Nanobody design against a bacterial ester cyclase

The target is a bacterial ester cyclase, or possibly one domain of it.

Target sequence: MGDVMDTSKAVIQRFNREVIENGDMAAFAELVAPDFVNHSAPPGVSPGPDGFAGFFTGMLHPALSDIRVHIHEQIEENGKVVTRKTIEATHTGAFFGQPASGKRIAIHAMDIVVVRDGKYAEHWSCADLYGALAQIRAA

Starting nanobody, numbered sequentially along the chain: EVQLVESGGGLVQAGESLRLSCAASGSSSSIKAAGWYRQPPGKQREGVAAISASGSTFYAESVKGRFAISKANAKNTVYLQMNSLRPEDTAVYYCKVRLESGTYWGQGTQVTVSS

The predicted pose of the binder on its target:
Amino acid sequence: MGDVMDTSKAVIQRFNREVIENGDMAAFAELVAPDFVNHSAPPGVSPGPDGFAGFFTGMLHPALSDIRVHIHEQIEENGKVVTRKTIEATHTGAFFGQPASGKRIAIHAMDIVVVRDGKYAEHWSCADLYGALAQIRAA
Amino acid sequence: EVQLVESGGGLVQAGESLRLSCAASGSSSSIKAAGWYRQPPGKQREGVAAISASGSTFYAESVKGRFAISKANAKNTVYLQMNSLRPEDTAVYYCKVRLESGTYWGQGTQVTVSS
């Protein structure tokens, strides 16, 4: 049980480094279960692996470059890992209706992940998009 | 030593098809995951398609419905079937393979689609 929870944190750290920071979709394919469910998928977006992959390939990585993820803490309870993090990036493409600004922004986020058999099985998230857009719009 | 070799690129007309191959040599371990990436002229490298060990596939929205990633277990080879090609698909295409020993990139193959 302890080894499974330690492994879960490591899987999540790999995902944040390889997929989020580096845009590595082969890592995505390795680390995300075929029956994965994103409970925080936006309306009209598939909650399965396709919708989750589409967020990275269709929105995040086209909009943001030089991504660094700063994990502040991870908390495990009842088979879930909560990660509190900041996604730091340069705004180099269209991002939620904002054309590229060239600004370095910080997106504060928390997520909850269930890792099963070494893969993402379930995911919840909340990110401070309003704060990110305020940074882009600031003089 | 693991080496990936991409092949099957070239010059084609819009609307035509190409099939890229990526053969892995020097390893007996199974493929954990693989993907195809492309770098259009003057742009950053972008992900195109990925396939898991179990065969689940993922595509960039710009190629969904036109491109198909697959693998041949017996040949340790990953393929990208590219149909209905458009000039904006012009790029150097790279394969990437995740093995137990690590992640490996191919050398790249040019695909040029003329209008």
């Amino acid at each position: 049980m302890g080894d499974v929870m330690d492994t879960s944190k490591a899987v999540i750290q790999r995902f944040n480094r390889e997929v989020i920071e580096n845009g590595d979709m082969a890592a995505f394919a390795e680390l995300v279960a075929p029956d994965f469910v994103n409970h925080s998928a936006p309306p009209g977006v598939s909650p399965g692996p396709d919708g989750f992959a589409g967020f990275f390939t269709g929105m995040l990585h086209p909009a943001l470059s030089d991504i660094r993820v700063h994990i502040h803490e991870q908390i495990e309870e009842n088979g879930k890992v909560v990660t509190r993090k900041t996604i730091e990036a340069t705004h180099t493409g269209a991002f939620f209706g904002q054309p590229a600004s060239g600004k370095r922004i910080a997106i504060h986020a928390m997520d909850i992940v269930v890792v099963r058999d070494g893969k993402y099985a379930e995911h919840w998230s909340c990110a401070d998009l309003y704060g990110a857009l305020a940074q882009i719009r600031a003089a | 030593e693991v080496q990936l070799v991409e092949s099957g690129g070239g010059l084609v007309q819009a609307g035509e098809s190409l099939r890229l191959s990526c053969a892995a040599s020097g390893s007996s371990s199974s493929i954990k995951a693989a993907g195809w990436y492309r770098q259009p002229p003057g742009k950053q490298r972008e992900g195109v398609a990925a396939i898991s060990a179990s065969g689940s596939t993922f595509y960039a929205e710009s190629v969904k419905g036109r491109f198909a990633i697959s693998k041949a277990n017996a040949k340790n080879t990953v393929y990208l079937q590219m149909n209905s090609l458009r000039p904006e698909d012009t790029a150097v295409y790279y394969c990437k393979v995740r093995l137990e020993s690590g992640t490996y990139w191919g050398q790249g193959t040019q695909v040029t689609v003329s209008s």

All structures here are models, so every effect on binding is a prediction and not a measurement.

The first trial combines S54A and F58L in the nanobody's CDR2 with R98N in CDR3, and it comes out behind the starting design in the prediction. At the start, S54 only grazes target P34, F58 lies against target F28, A29, P49 and A53, and R98 forms a salt bridge with target E30 while sitting near the like charge of target R14. The variant cannot be placed reliably on the target, so its contacts are unknown. An aromatic ring and a charge pair go at once, and the loss cannot be assigned to any one swap.

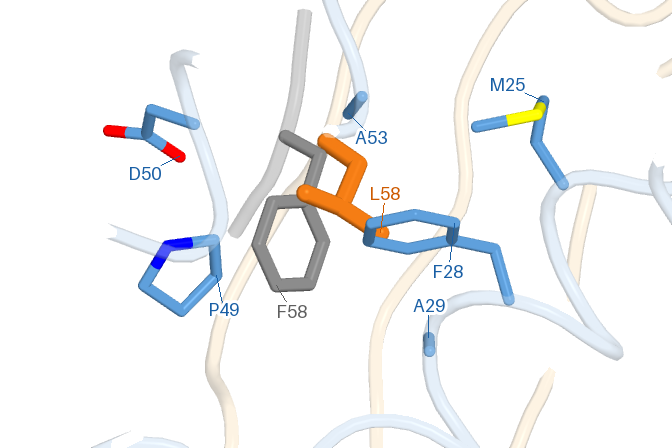
F58L beside target M25, F28, A29, P49, D50 and A53, with the old side chain in gray, the new one in orange and the target in blue. In every panel, a dashed line is a polar contact in that particular model; the text counts only contacts that most of the models share.

The second trial makes F58L alone, and predicted binding is reduced. The phenylalanine spans a nonpolar patch made of target F28 and A29 on one side and P49 and A53 on the other. Leucine is also hydrophobic, but it is shorter and has no flat face. The model finds no dependable binding position for it, which suggests that the starting interface needs the ring's broad coverage.

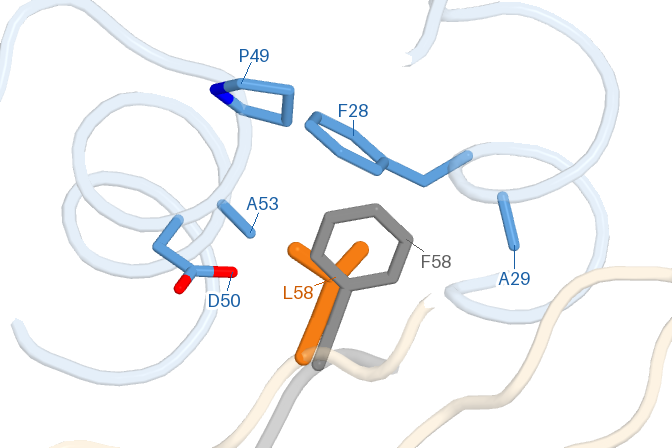
F58L with target F28, A29, P49, D50 and A53.

The third trial brings together S56K, T57S and Y59K in CDR2, a combination computed to be unfavorable. The original residues are all peripheral: binder S56 brushes target P34, binder T57 brushes target D50, and binder Y59 just reaches the target's own T57. The variant's placement is uncertain, and such light contacts do little to explain why. The starting sequence remains the working design.

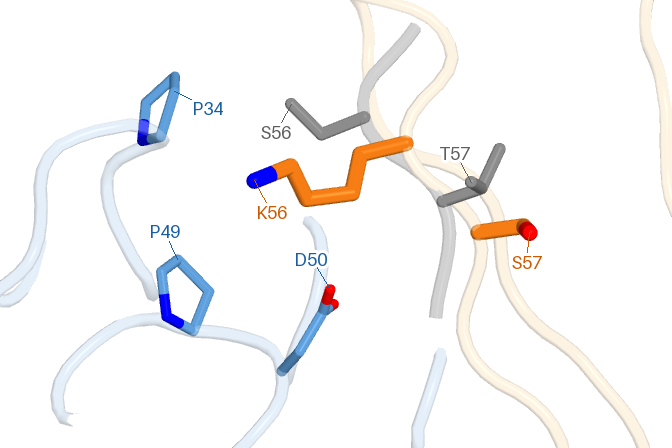
S56K and T57S near target P34, P49 and D50.

In the fourth trial, A33G in CDR1 comes out behind in the prediction. The methyl group of binder A33 rests against A26, A29 and E30 on a helical stretch of the target, and the glycine variant has no trustworthy docked arrangement. Glycine removes that methyl and loosens the backbone, so a small but well-placed piece of packing is probably lost.

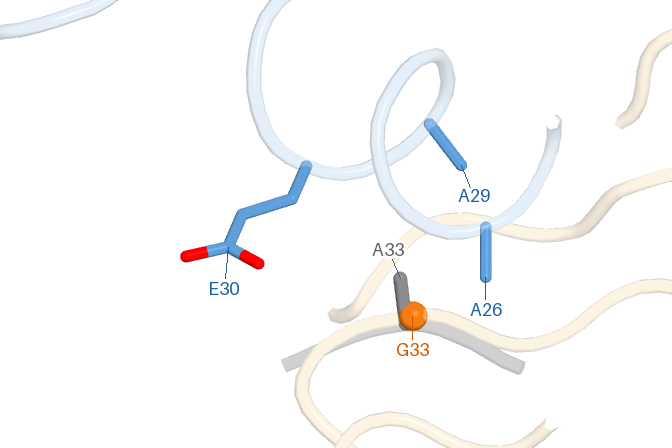
A33G facing target A26, A29 and E30.

Predicted binding is also reduced in the fifth trial, A50I in CDR2. Binder A50 sits against target M25, and with isoleucine there the complex is no longer modeled with confidence. A larger hydrophobic group might seem a good partner for methionine, but alanine already reaches it. The likely difficulty is that a bulky, beta-branched side chain has too little room.

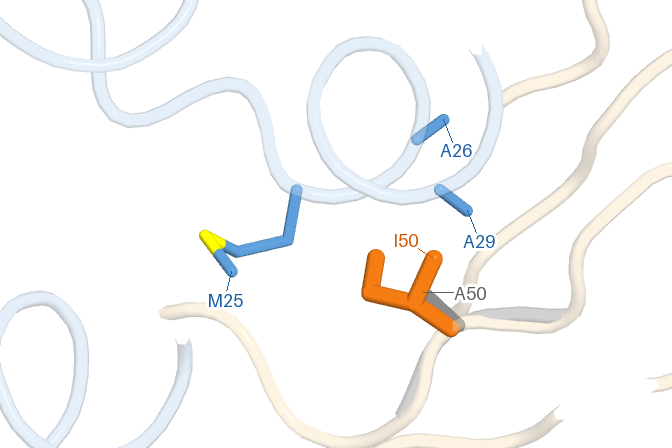
A50I, laid onto the earlier design's pose, with target M25, A26 and A29.

The sixth trial, I51V with S56R and Y59W in CDR2, is computed to be unfavorable. Beforehand, binder I51, S56 and Y59 make only glancing contact with target A29, P34 and T57, respectively. Afterward there is no reliable complex to inspect. This is another losing combination with a long, positive side chain at position 56, but the accompanying swaps prevent us from blaming the charge.

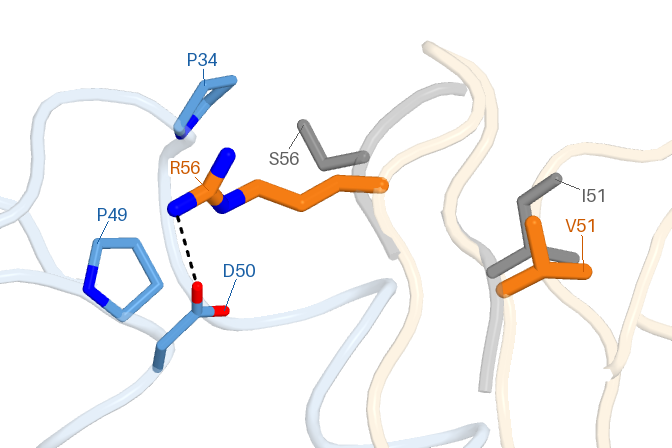
S56R and I51V near target P34, P49 and D50.

With K32Y in CDR1, the seventh trial falls behind the working design in the prediction. Binder K32 lies along target E30, keeping a flexible, positive side chain next to an acidic one. Tyrosine is neutral and more rigid, and the variant does not settle into a clear position. The glutamate seems better served by lysine, even though no salt bridge joins the two in the starting model.

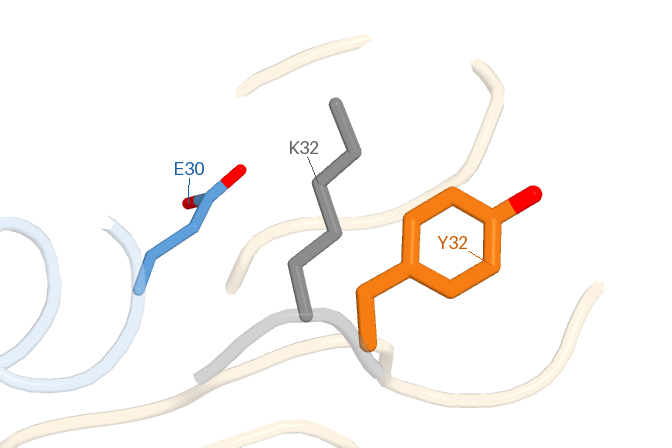
K32Y beside target E30.

The eighth trial is R98W in CDR3, and predicted binding is reduced. Tryptophan removes the positive charge near target R14, but it also gives up the salt bridge to target E30 and puts a large ring system among charged side chains. The variant's position on the target is unresolved. Presumably an aromatic group is a poor substitute for a polar partner to E30.

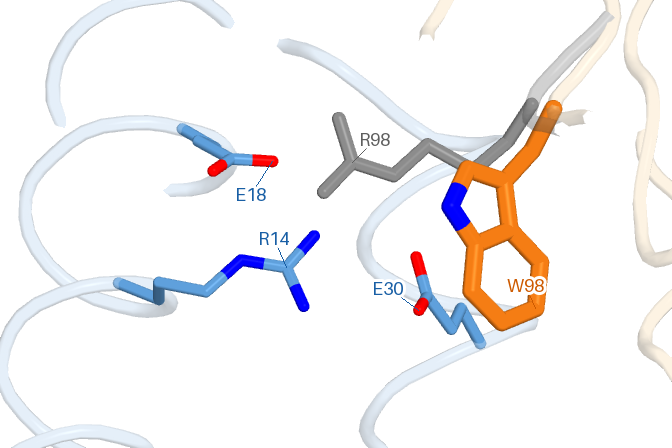
R98W, laid onto the earlier design's pose, with target R14, E18 and E30.

In the ninth trial, A34G in CDR1 comes out ahead in the prediction and becomes the working design. Binder residue 34 only skims target A26, whether it is alanine or glycine, so the contacts do not explain the gain. A small change in backbone freedom or in the way the nanobody seats itself is possible, but that is conjecture.

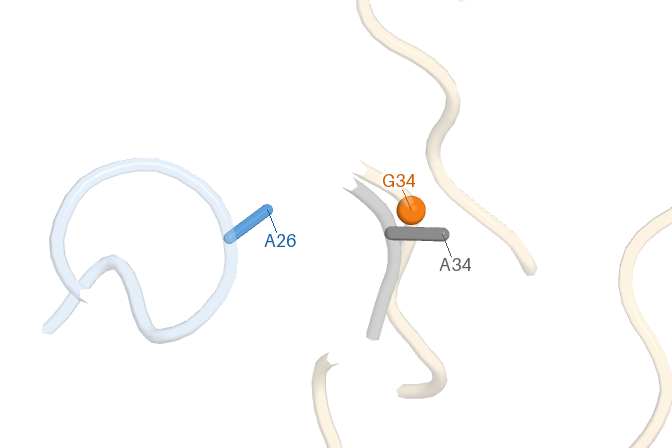
A34G near target A26.

The tenth trial makes F58L on this new background, where it is computed to be strongly unfavorable. F58 still covers target F28, A29, P49 and A53 in the working design, and the leucine variant again lacks a convincing placement. Glycine at binder position 34 apparently does nothing to relieve the dependence on the ring.

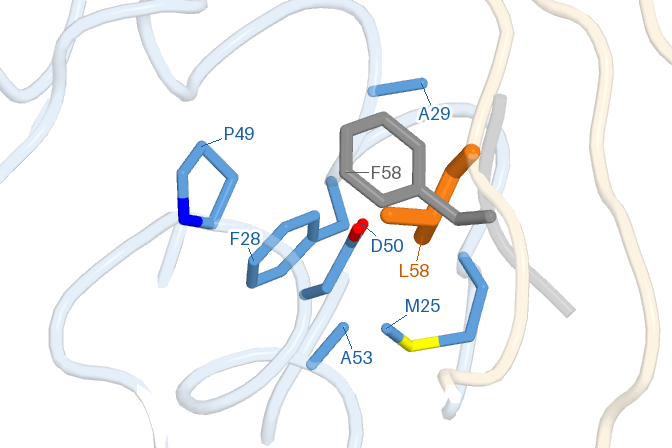
F58L with target M25, F28, A29, P49, D50 and A53.

The eleventh trial joins S56M and F58L in CDR2 with L99F in CDR3, and it comes out far behind in the prediction. Neither S56 nor L99 holds a consistent contact with the target in the working design, and the variant is too uncertain to show whether their replacements find one. F58L alone causes a large loss on this background, so the result says little about the other two swaps, beyond their failure to rescue it together.

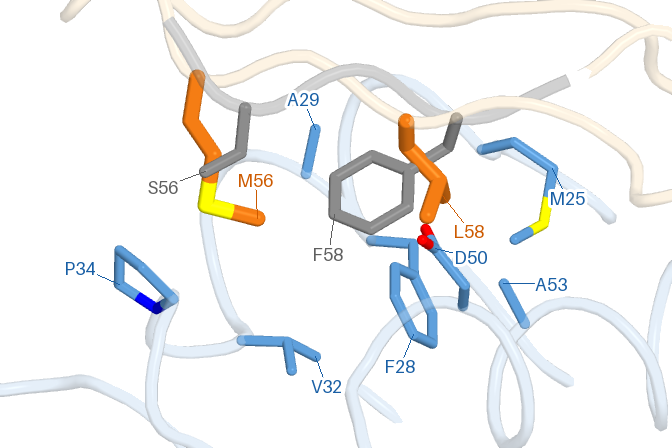
F58L and S56M with target M25, F28, A29, V32, P34, D50 and A53.

In the twelfth trial, R98N by itself greatly reduces predicted binding. Asparagine is neutral and much shorter than arginine, so it avoids the repulsion from target R14 but cannot keep the salt bridge with target E30. No well-defined complex emerges. On this background the salt bridge appears to be worth more than the nearby like charge costs.

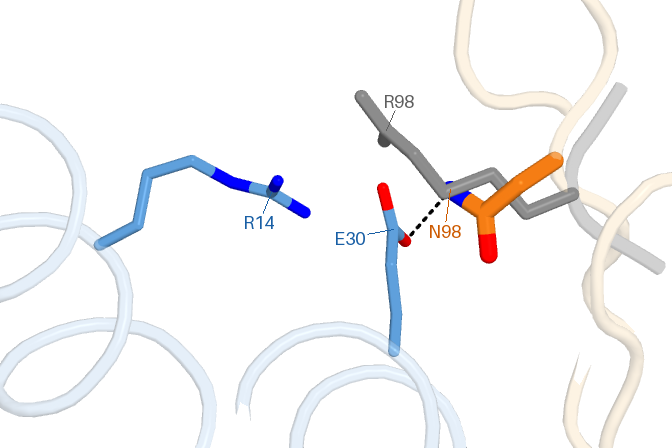
R98N with target R14 and E30.

The thirteenth trial combines G34A, which restores the original CDR1 alanine, with G55D and S56M in CDR2. Predicted binding is improved, and all three swaps pass into the working design. Binder residue 34 still just brushes target A26, and residue 55 has no lasting contact as either glycine or aspartate. The visible difference is at 56, where serine held no regular contact and methionine now lies against target A33, P34 and P49.

A long, flexible, nonpolar side chain suits these alanine and proline surfaces, and it extends the hydrophobic contact next to binder F58. That makes M56 the most plausible source of the gain, although no variant isolates it, and D55 could contribute through the shape of the loop.

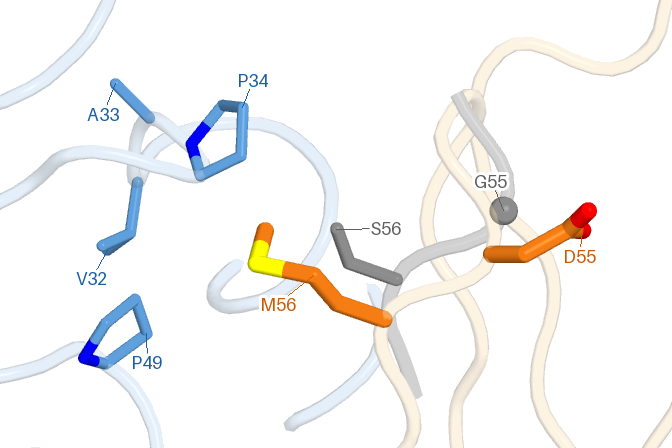
S56M and G55D with target V32, A33, P34 and P49.

The fourteenth trial returns to F58L, and predicted binding is essentially unchanged. Leucine keeps the contacts with target F28 and A29 but loses those with P49 and A53, while binder M56 picks up target A29 and lets go of target A33. The neighboring methionine may now help hold CDR2 in place, making the ring less critical. It cannot be a general remedy, since M56 and L58 were also paired in the eleventh trial, where positions 34, 55 and 99 differed. With no gain from leucine, the working design keeps F58.

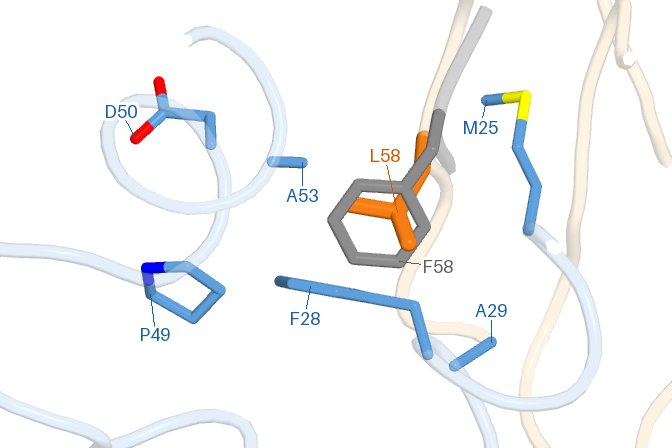
F58L among target M25, F28, A29, P49, D50 and A53.

The fifteenth trial makes R98N in the working design, and it comes out far ahead in the prediction. Asparagine replaces the salt bridge to target E30 with a hydrogen bond, and the like-charge approach to target R14 disappears. Binder K32 regains contact with E30, while M56 loses its contact with target A33. The swap is kept.

This is the same swap that was strongly unfavorable in the twelfth trial, and the two backgrounds differ only at positions 34, 55 and 56. A reasonable reading is that, once CDR2 has a broader hold, the nanobody no longer depends on arginine to stay in place. It can then benefit from shedding the repulsion, with N98 and K32 together satisfying E30.

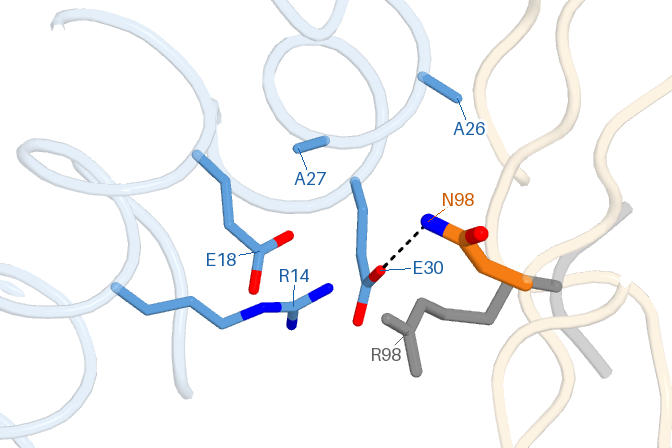
R98N with target R14, E18, A26, A27 and E30.

The best design overall carries G55D, S56M and R98N. It comes out far ahead of the start in the prediction, and its interface is modeled with confidence.

Final sequence: EVQLVESGGGLVQAGESLRLSCAASGSSSSIKAAGWYRQPPGKQREGVAAISASDMTFYAESVKGRFAISKANAKNTVYLQMNSLRPEDTAVYYCKVNLESGTYWGQGTQVTVSS

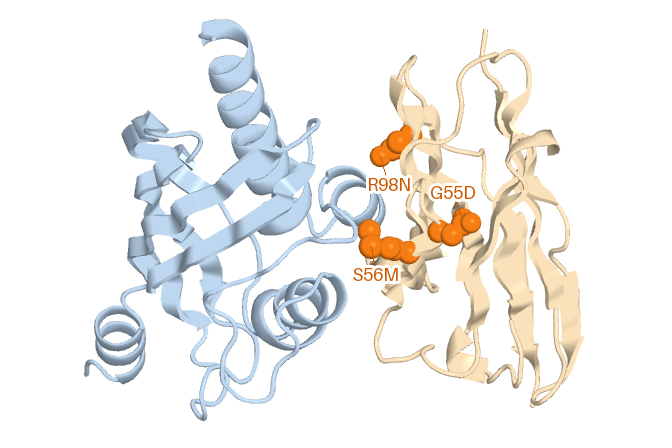
The whole final complex, with the target in pale blue, the nanobody in pale orange and the side chains that differ from the start as orange spheres.

For this target, the predictions favor small side chains against the helical surface from M25 to E30. Binder A33 meets target A29 and E30, A50 meets M25, and S52 meets A29. Beside them, larger nonpolar groups suit the hydrophobic patch, with binder F58 across target F28, A29, P49 and A53, and binder M56 against P34 and P49. The target's acidic residues call for polar partners. D24 takes a salt bridge from binder K96 and a hydrogen bond from framework Y37, which also bonds to the backbone of target A26, although neither binder position was varied. E30 takes a salt bridge from binder K32 and a hydrogen bond from N98.

The predictions argue against glycine at binder position 33, a bulky branched residue at 50, tyrosine at 32 and tryptophan at 98. Positive residues at 56 appear only in losing combinations, so the case against them is weaker. Phenylalanine is the safer choice at 58, with leucine tolerated only in the background containing A34, D55 and M56. A short, neutral hydrogen-bonding residue at 98, which keeps positive charge away from target R14, is favored only with that same background in place.